# Nanobody design against an Acidobacteriota histidine kinase

The target is a signal transduction histidine kinase dimerisation/phosphoacceptor domain-containing protein from an Acidobacteriota bacterium.

Target sequence: MGTRDSSGGVNGGCSADFGEILRHEVNNPLTGILGNAEMLLAKRDYLPASAIERLETIAHLAVRLRETVRRLSSALELRLAG

Starting nanobody, numbered sequentially along the chain: QVQLVESGGGLVQAGGSLRLSCAASRRDENTISMAWFRQAPGKEREFVAKIFLPLGTATYGDSVKGRFTISRDKGKNTVYLQMDSLKPEDTAVYYCAAIELVYGGGSYRRETYWGQGTQVTVSS

Backbone model:
């Protein structure tokens, strides 16, 4: 990442890069976590109730984190725009 | 704590339909599922339907599969139970339930909150 010094000024460049990095780098593993929970939940007839409850908790937290990242990224963009 | 407001109960003839509604007062972030249960006089409370809100996935009790549909209103904290092909055996008080995650001691546990119930009576 050699020469990003001039990209969009101090706040715009650093903040824009962070928002994009936040979405990309965090959402990628969250999608994997959610996808694996979904695949197991699709086979719920073969799982004990306690396993289903844990998988539902995992799926919920993954969705919540994805929404949190979206909100934080949007809030950062609005602050830089304003 | 969450408050649940049920509506849509009543008297209907066999073969008819009803739609129940349940509005929850809390933010969706803590509520992971909404469910319907029912209780006929002298019987234990019976699971009817659940919607897992993060994925929109519905599950049903065996006695209602293919006849009842649980759904969620987009953009609102309201769930519905569409009840079709009603039978006298469906007569019961129908309860809405909200399943919330509560964080404590480094983990999450489930708390279930109940509405007051709405009477559904199916006459032959």

All structures and changes in binding here are computed predictions, not measurements.

## CDR2 and the flanking loops

Problem: The binder's Glu29 bonds with the target's His60, Arg64 and Arg71, while Phe52 rests on Glu56 and Ala59, Leu55 on Glu38, and Leu101 on Thr57 and His60. What does E29I/F52L/L55I/L101N do to predicted binding?

Solution: It impairs predicted binding severely, so the starting design remains the parent sequence. No reliable pose emerges. Lost charge at position 29 and lost hydrophobic surface at 52 and 101 could all contribute.

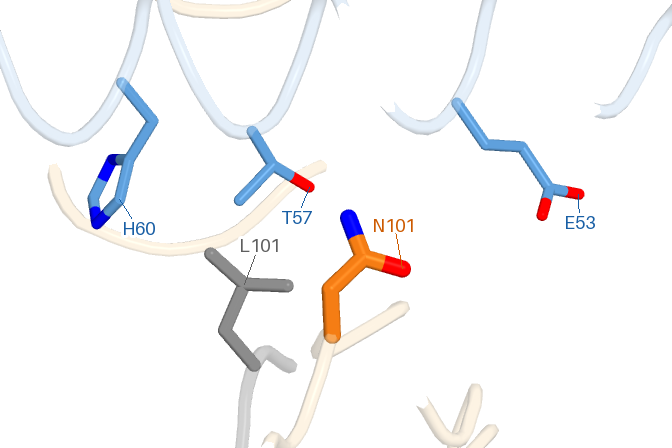
L101N is overlaid on the parent's pose near target Glu53, Thr57 and His60, with the old side chain gray, the new one orange and target residues blue. Only one of the repeated predictions is pictured each time, with dashes for its possible hydrogen bonds; only those that persist from model to model count as bonds in the text.

Problem: Could F52N/L55Y, replacing the binder's contacts with target Glu56, Ala59 and Glu38, boost predicted affinity?

Solution: No, predicted binding falls sharply, and the mutant cannot be placed with confidence. Small, polar asparagine probably covers the helix less well than phenylalanine, though the tyrosine may also matter.

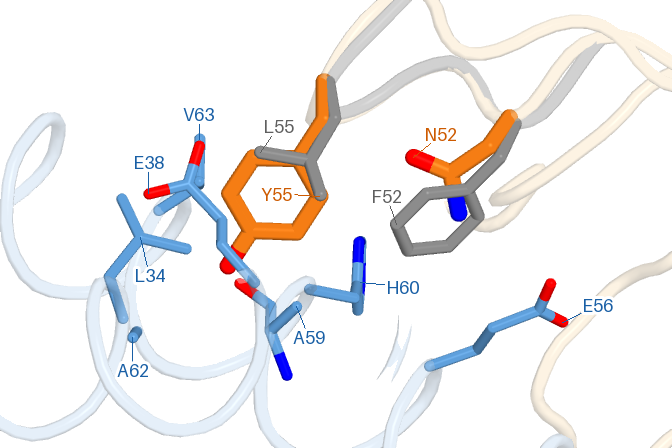
F52N/L55Y is overlaid on the parent's pose near target Leu34, Glu38, Glu56 and Ala59.

Problem: Near Phe52, the binder's Pro54 lies against target His60 and Val63. Is F52I/P54N an improvement or a regression over the parent sequence?

Solution: A predicted regression, without a trustworthy pose. Isoleucine lacks the flat aromatic face, and removing proline may loosen the loop.

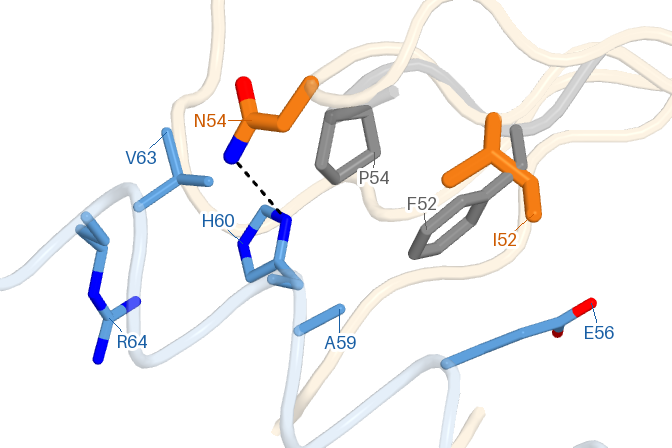
F52I/P54N is shown with target Glu56, Ala59, His60 and Val63.

Problem: In the binder, Asp28 makes no lasting contact, Leu101 touches target Thr57 and His60, Tyr108 touches Thr57 and Leu61, and Arg110 engages Glu53 and Glu56. Is weaker binding predicted for D28G/L101F/Y108K/R110L?

Solution: Yes, much weaker binding is predicted, and the pose is uncertain. Three CDR3 contacts change at once, and leucine cannot replace arginine's salt bridge.

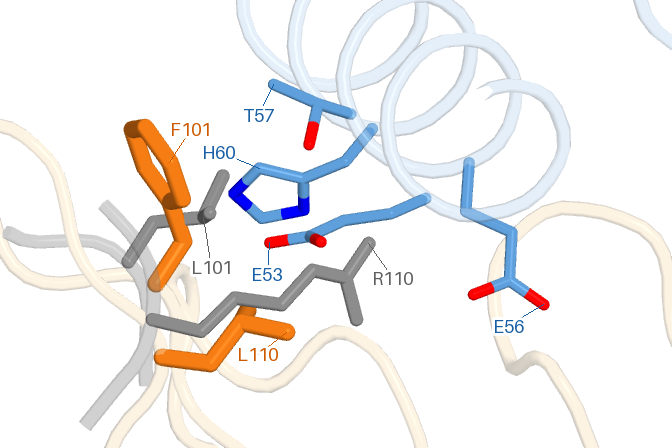
L101F and R110L are shown with target Glu53, Glu56, Thr57 and His60.

Problem: The binder's Leu55 touches only target Glu38, and Gly56 has no steady partner. Explain what L55F/G56D does to predicted binding.

Solution: It enhances predicted binding, and the mutant becomes the parent sequence. Phe55 reaches target Leu34, Glu38, Leu41 and Ala59, apparently covering a largely hydrophobic patch between two helices. The binder's Arg110 gains a hydrogen bond to target Thr57, while Pro54 leaves Val63. Binder Asp56 makes no steady contact, so the ring is the likelier cause, although it is not tested alone.

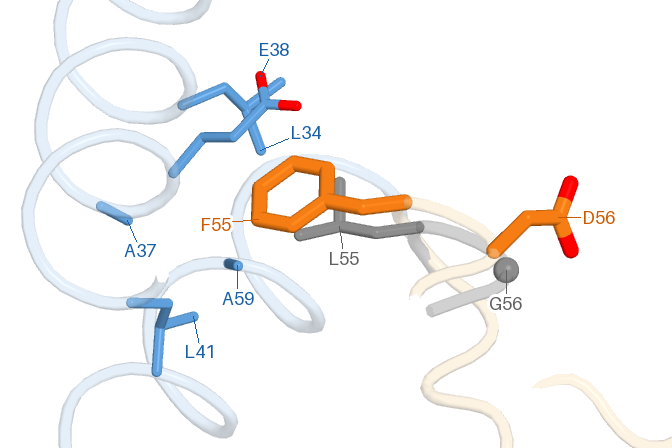
L55F/G56D is shown with target Leu34, Ala37, Glu38, Leu41 and Ala59.

Problem: The binder's Phe55 now covers that patch, and Arg110 bonds with target Glu53, Glu56 and Thr57. Could F55W/R110K strengthen predicted binding?

Solution: No, it greatly reduces predicted binding, and no dependable pose is found. Tryptophan may be too bulky, or lysine, despite its charge, may fail to reproduce arginine's spread of hydrogen bonds.

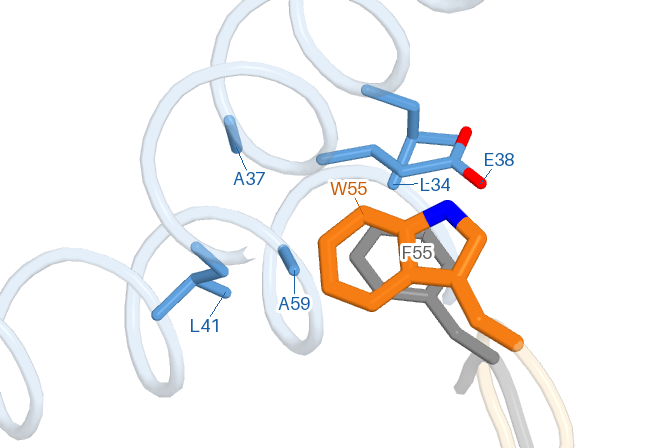
F55W is shown with target Leu34, Ala37, Glu38, Leu41 and Ala59.

Problem: The binder's Phe52 still lies on target Glu56 and Ala59, and Tyr108 on Leu61. Is F52N/Y108L an improvement or a regression?

Solution: A large predicted regression, with no settled pose. Two aromatic rings disappear together. Both mutants carrying Asn52 fare badly, which casts suspicion on that edit.

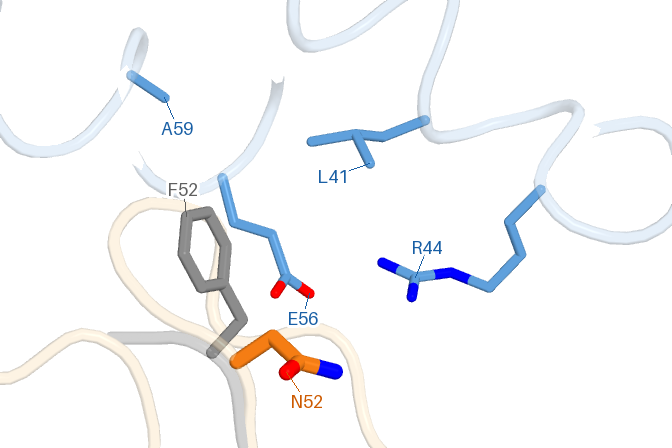
F52N is shown with target Leu41, Arg44, Glu56 and Ala59.

## Around the target's His60

Problem: In CDR1, Asn30 hydrogen-bonds to target Arg64, and Ile32 presses on Glu56 and His60. Is N30R/I32A expected to bind less well than the parent sequence?

Solution: No, better binding is expected, and both edits are carried forward. Arg30 only grazes target His60 and Arg64, and Ala32 keeps just His60. However, the binder's Thr31 gains a backbone hydrogen bond to His60, Pro54 regains Val63, and Phe55 adds Ala37. A smaller residue at 32 may let the neighboring loops settle more snugly.

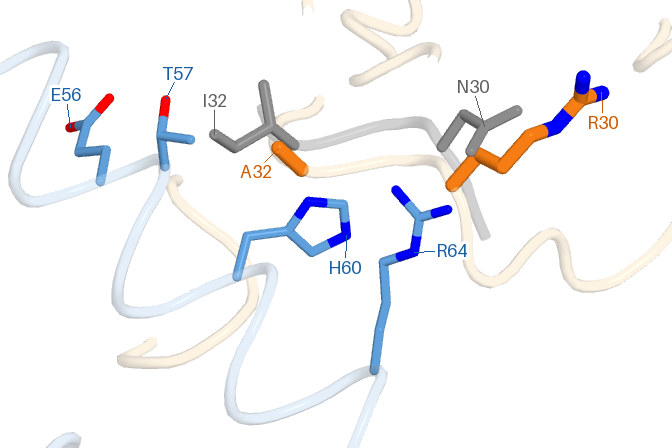
N30R/I32A is shown with target Glu56, Thr57, His60 and Arg64.

Problem: The binder's Glu29 bonds with target His60 and Arg71, and its Thr57 and Thr59 lie by Arg44. Its Leu101 touches target Thr57, His60 and Leu61, with a backbone bond to Arg64. Explain what E29T/T57E/T59Q/L101Q does to predicted binding.

Solution: It impairs predicted binding heavily and leaves the pose unresolved. Losing a salt bridge and putting polar glutamine in a packing position are both plausible causes.

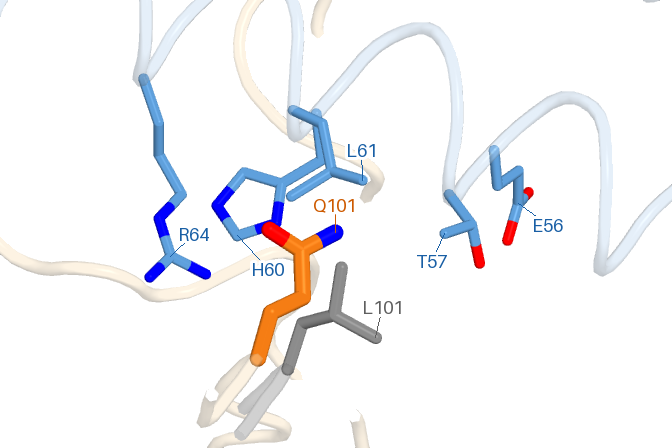
L101Q is overlaid on the parent's pose near target Thr57, His60, Leu61 and Arg64.

Problem: The binder's Thr31 backbone and Ala32 both meet target His60. Could T31E/A32I boost predicted affinity?

Solution: No, it is predicted to reduce binding. Glu31 keeps the backbone bond, and Ile32 again touches target Glu56 as well as His60. Yet the binder's Pro54 loses Val63, Phe55 loses Ala37, and Leu101 loses its bond to Arg64. The first two contacts arrived with Ala32, supporting the idea that bulk here displaces other loops, though Glu31 may contribute.

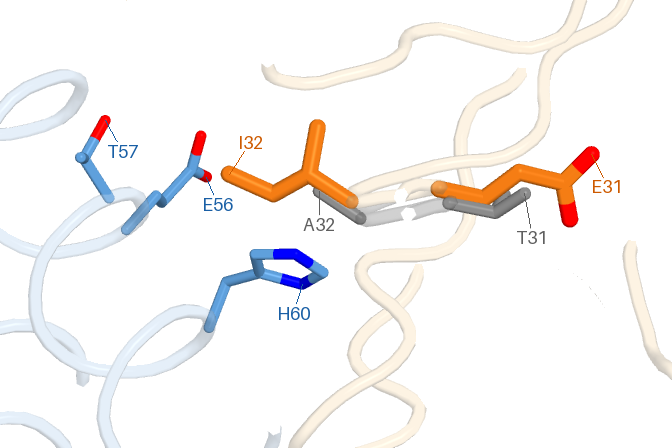
T31E/A32I is shown with target Glu56, Thr57 and His60.

Problem: The binder's Thr57 only brushes target Arg44, while Leu101 contacts target Thr57, His60, Leu61 and Arg64. Is T57I/L101F an improvement or a regression?

Solution: A predicted regression. Ile57 reaches target Leu41, but Phe101 keeps only Thr57 and His60. The binder's Thr31 also loses its bond to His60, and Arg110 lets go of Glu53. The ring may be too large for this site.

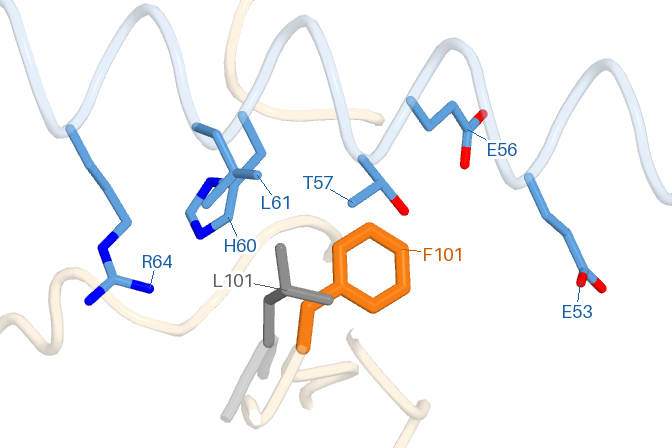
L101F is shown with target Thr57, His60, Leu61 and Arg64.

Problem: In CDR3, Glu100 and Ser107 have no steady contacts, Leu101 sits against the target's His60 and nearby residues, and Tyr108 rests on Leu61. Is weaker binding predicted for E100K/L101I/S107N/Y108W?

Solution: No, better binding is predicted, and this mutant becomes the parent sequence. Trp108 spans target Leu61 and Arg64, Ile101 retains His60 and the backbone bond to Arg64, and Lys100 and Asn107 make no lasting contact. The binder's Arg30 takes over the backbone bond to His60 from Thr31, while Arg110 loses its hydrogen bonds to Glu53 and Thr57. The broader ring may explain the gain, but no edit is isolated.

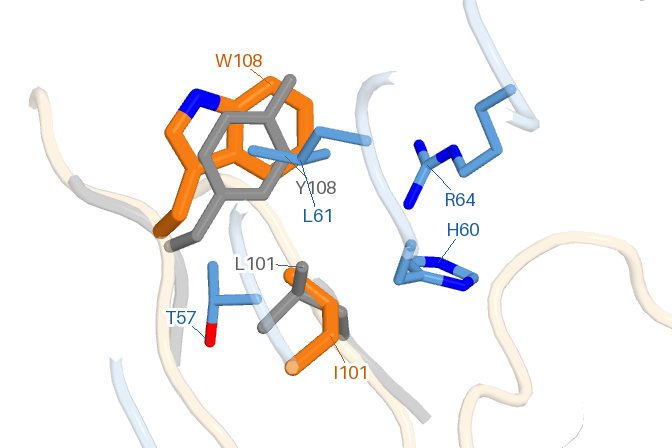
L101I and Y108W are shown with target Thr57, His60, Leu61 and Arg64.

## Along the target helix from Glu53 to Arg71

Problem: The binder's Trp108 covers target Leu61 and Arg64, while Arg110 touches Glu53 and pairs with Glu56. Explain what W108R/R110N does to predicted binding.

Solution: It greatly impairs predicted binding. Arg108 forms a salt bridge with target Glu53 and a hydrogen bond to Thr57, and the binder's Tyr103 moves onto Thr57 and Leu61. Asn110, however, holds nothing steadily, and Ile101 loses its bond to Arg64. The new contacts seemingly cannot repay the lost ring and the lost salt bridge to Glu56.

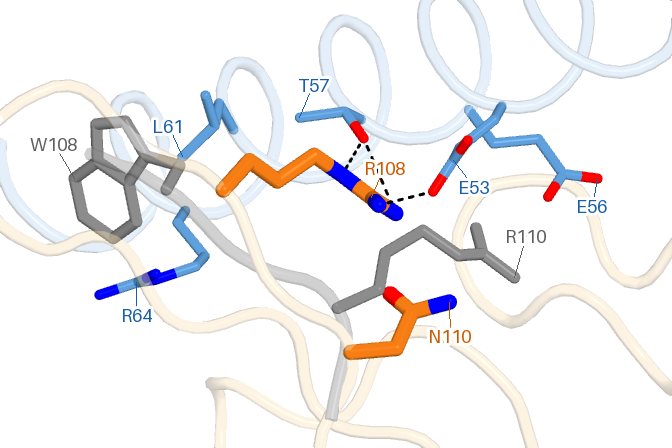
W108R/R110N is shown with target Glu53, Glu56, Thr57, Leu61 and Arg64.

Problem: The binder's Pro54 rests on target His60 and Val63, and Arg110 on Glu53 and Glu56. Could P54V/R110G tighten predicted binding?

Solution: No, predicted binding drops steeply, and no convincing pose appears. Glycine removes the salt bridge, and both edits may make their loops more flexible.

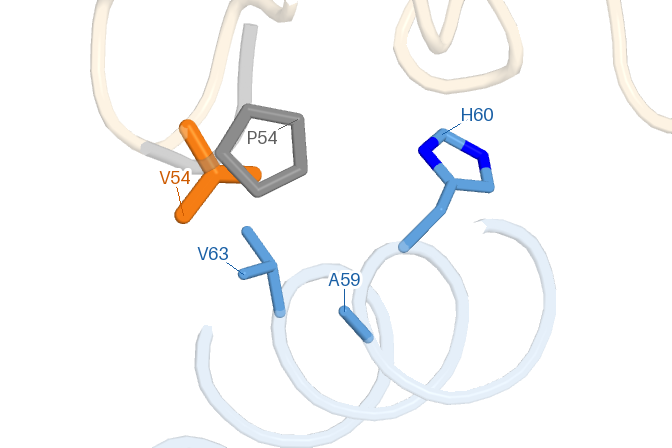
P54V is overlaid on the parent's pose near target Ala59, His60 and Val63.

Problem: The binder's Phe52 covers target Glu56 and Ala59, and Trp108 covers Leu61 and Arg64. Is F52V/W108Y an improvement or a regression?

Solution: A large predicted regression. Val52 keeps only Glu56, and Tyr108 only Leu61. The binder's Lys50 loses its salt bridge to Glu56, and Pro54 shifts from His60 toward Ala59, with new packing by Glu29 and Ile101 apparently not compensating. Earlier parents tolerate Tyr108, so the smaller residue at 52 is the stronger suspect.

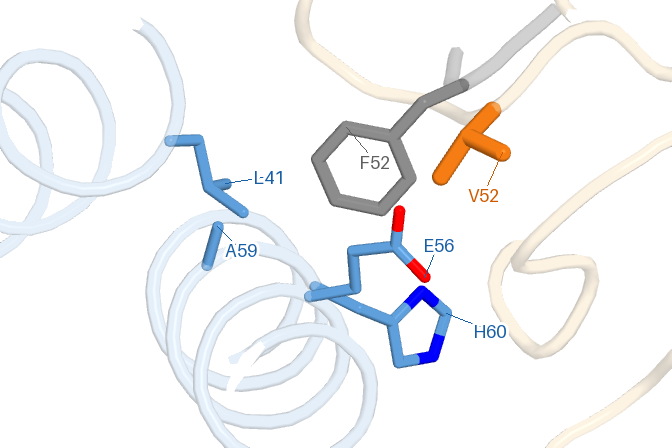
F52V is shown with target Leu41, Glu56, Ala59 and His60.

Problem: The binder's Arg30 makes a backbone bond to target His60, and Phe52 lies on Glu56 and Ala59. Is R30Y/F52E expected to bind less well than the parent sequence?

Solution: Yes, far weaker binding is predicted, with no credible pose. Glu52 would put a negative charge beside target Glu56 while removing the ring. The effect of Tyr30 cannot be separated.

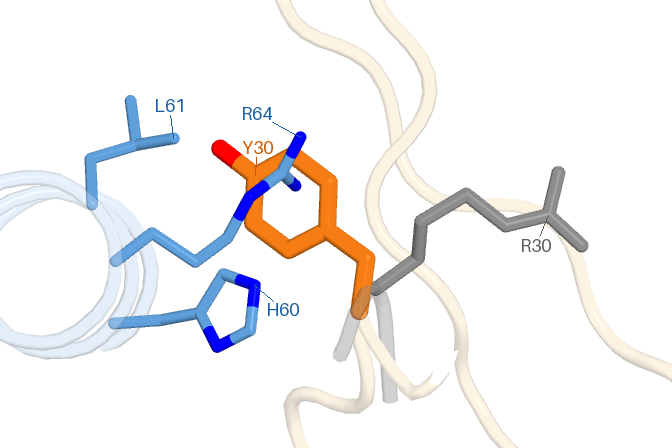
R30Y is overlaid on the parent's pose near target His60, Leu61 and Arg64.

Problem: The binder's Glu29 pairs with target Arg71, and Lys50 pairs with Glu56 while sitting near the like-charged Arg44. Explain what E29A/K50Y does to predicted binding.

Solution: It impairs predicted binding. Ala29 touches target Arg64 and bonds to His60 through its backbone, while Tyr50 packs and hydrogen-bonds with Glu56. The binder's Thr59 loses Arg44. Giving up two salt bridges probably outweighs relieving the repulsion.

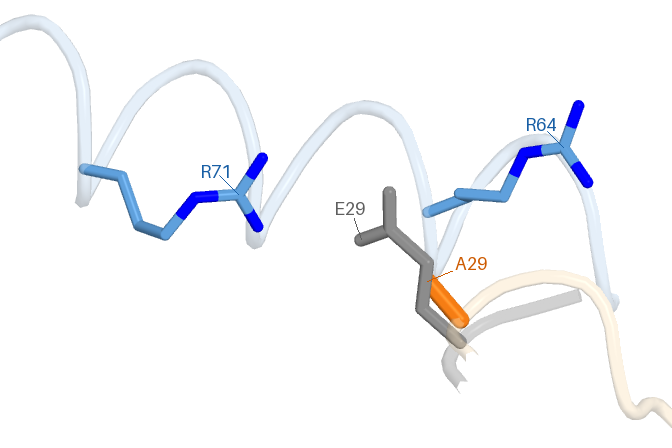
E29A is shown with target Arg64 and Arg71.

## What the target wants from a binder

The best design combines L55F/G56D, N30R/I32A and E100K/L101I/S107N/Y108W. It is predicted to bind far better than the start, with moderate confidence in its modelled interface.

Final sequence: QVQLVESGGGLVQAGGSLRLSCAASRRDERTASMAWFRQAPGKEREFVAKIFLPFDTATYGDSVKGRFTISRDKGKNTVYLQMDSLKPEDTAVYYCAAIKIVYGGGNWRRETYWGQGTQVTVSS

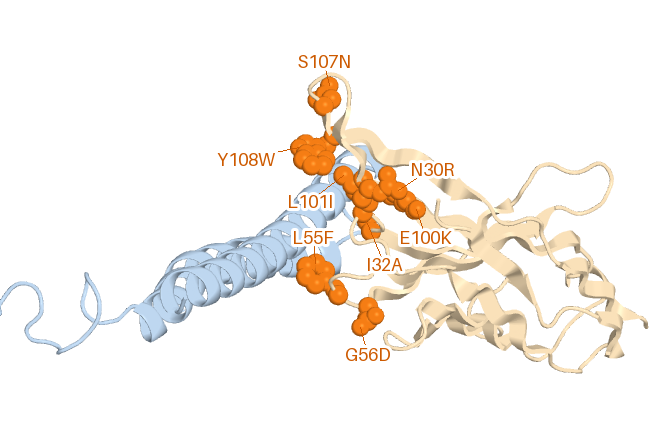
The whole final complex shows the target in pale blue, the binder in pale orange and side chains that differ from the start as orange spheres.

Every mutant carries several edits, so preferences at single positions are inferences. The predictions favor aromatic cover at three binder positions: Phe52 on target Glu56 and Ala59, Phe55 on the patch around Leu34, Ala37 and Leu41, and Trp108 on Leu61 and Arg64. Around target His60, they favor compact nonpolar residues, namely the binder's Ala32, Pro54 and Ile101 (or leucine), supported by a CDR1 backbone hydrogen bond. They also favor matched charges, with the binder's Lys50 and Arg110 facing target Glu56, and Glu29 facing Arg71.

The predictions argue against replacing the binder's Phe52, Pro54 or Arg110, adding bulk at 32, enlarging Phe55 to tryptophan, putting polar or aromatic side chains at 101, or trading the salt bridges for neutral contacts.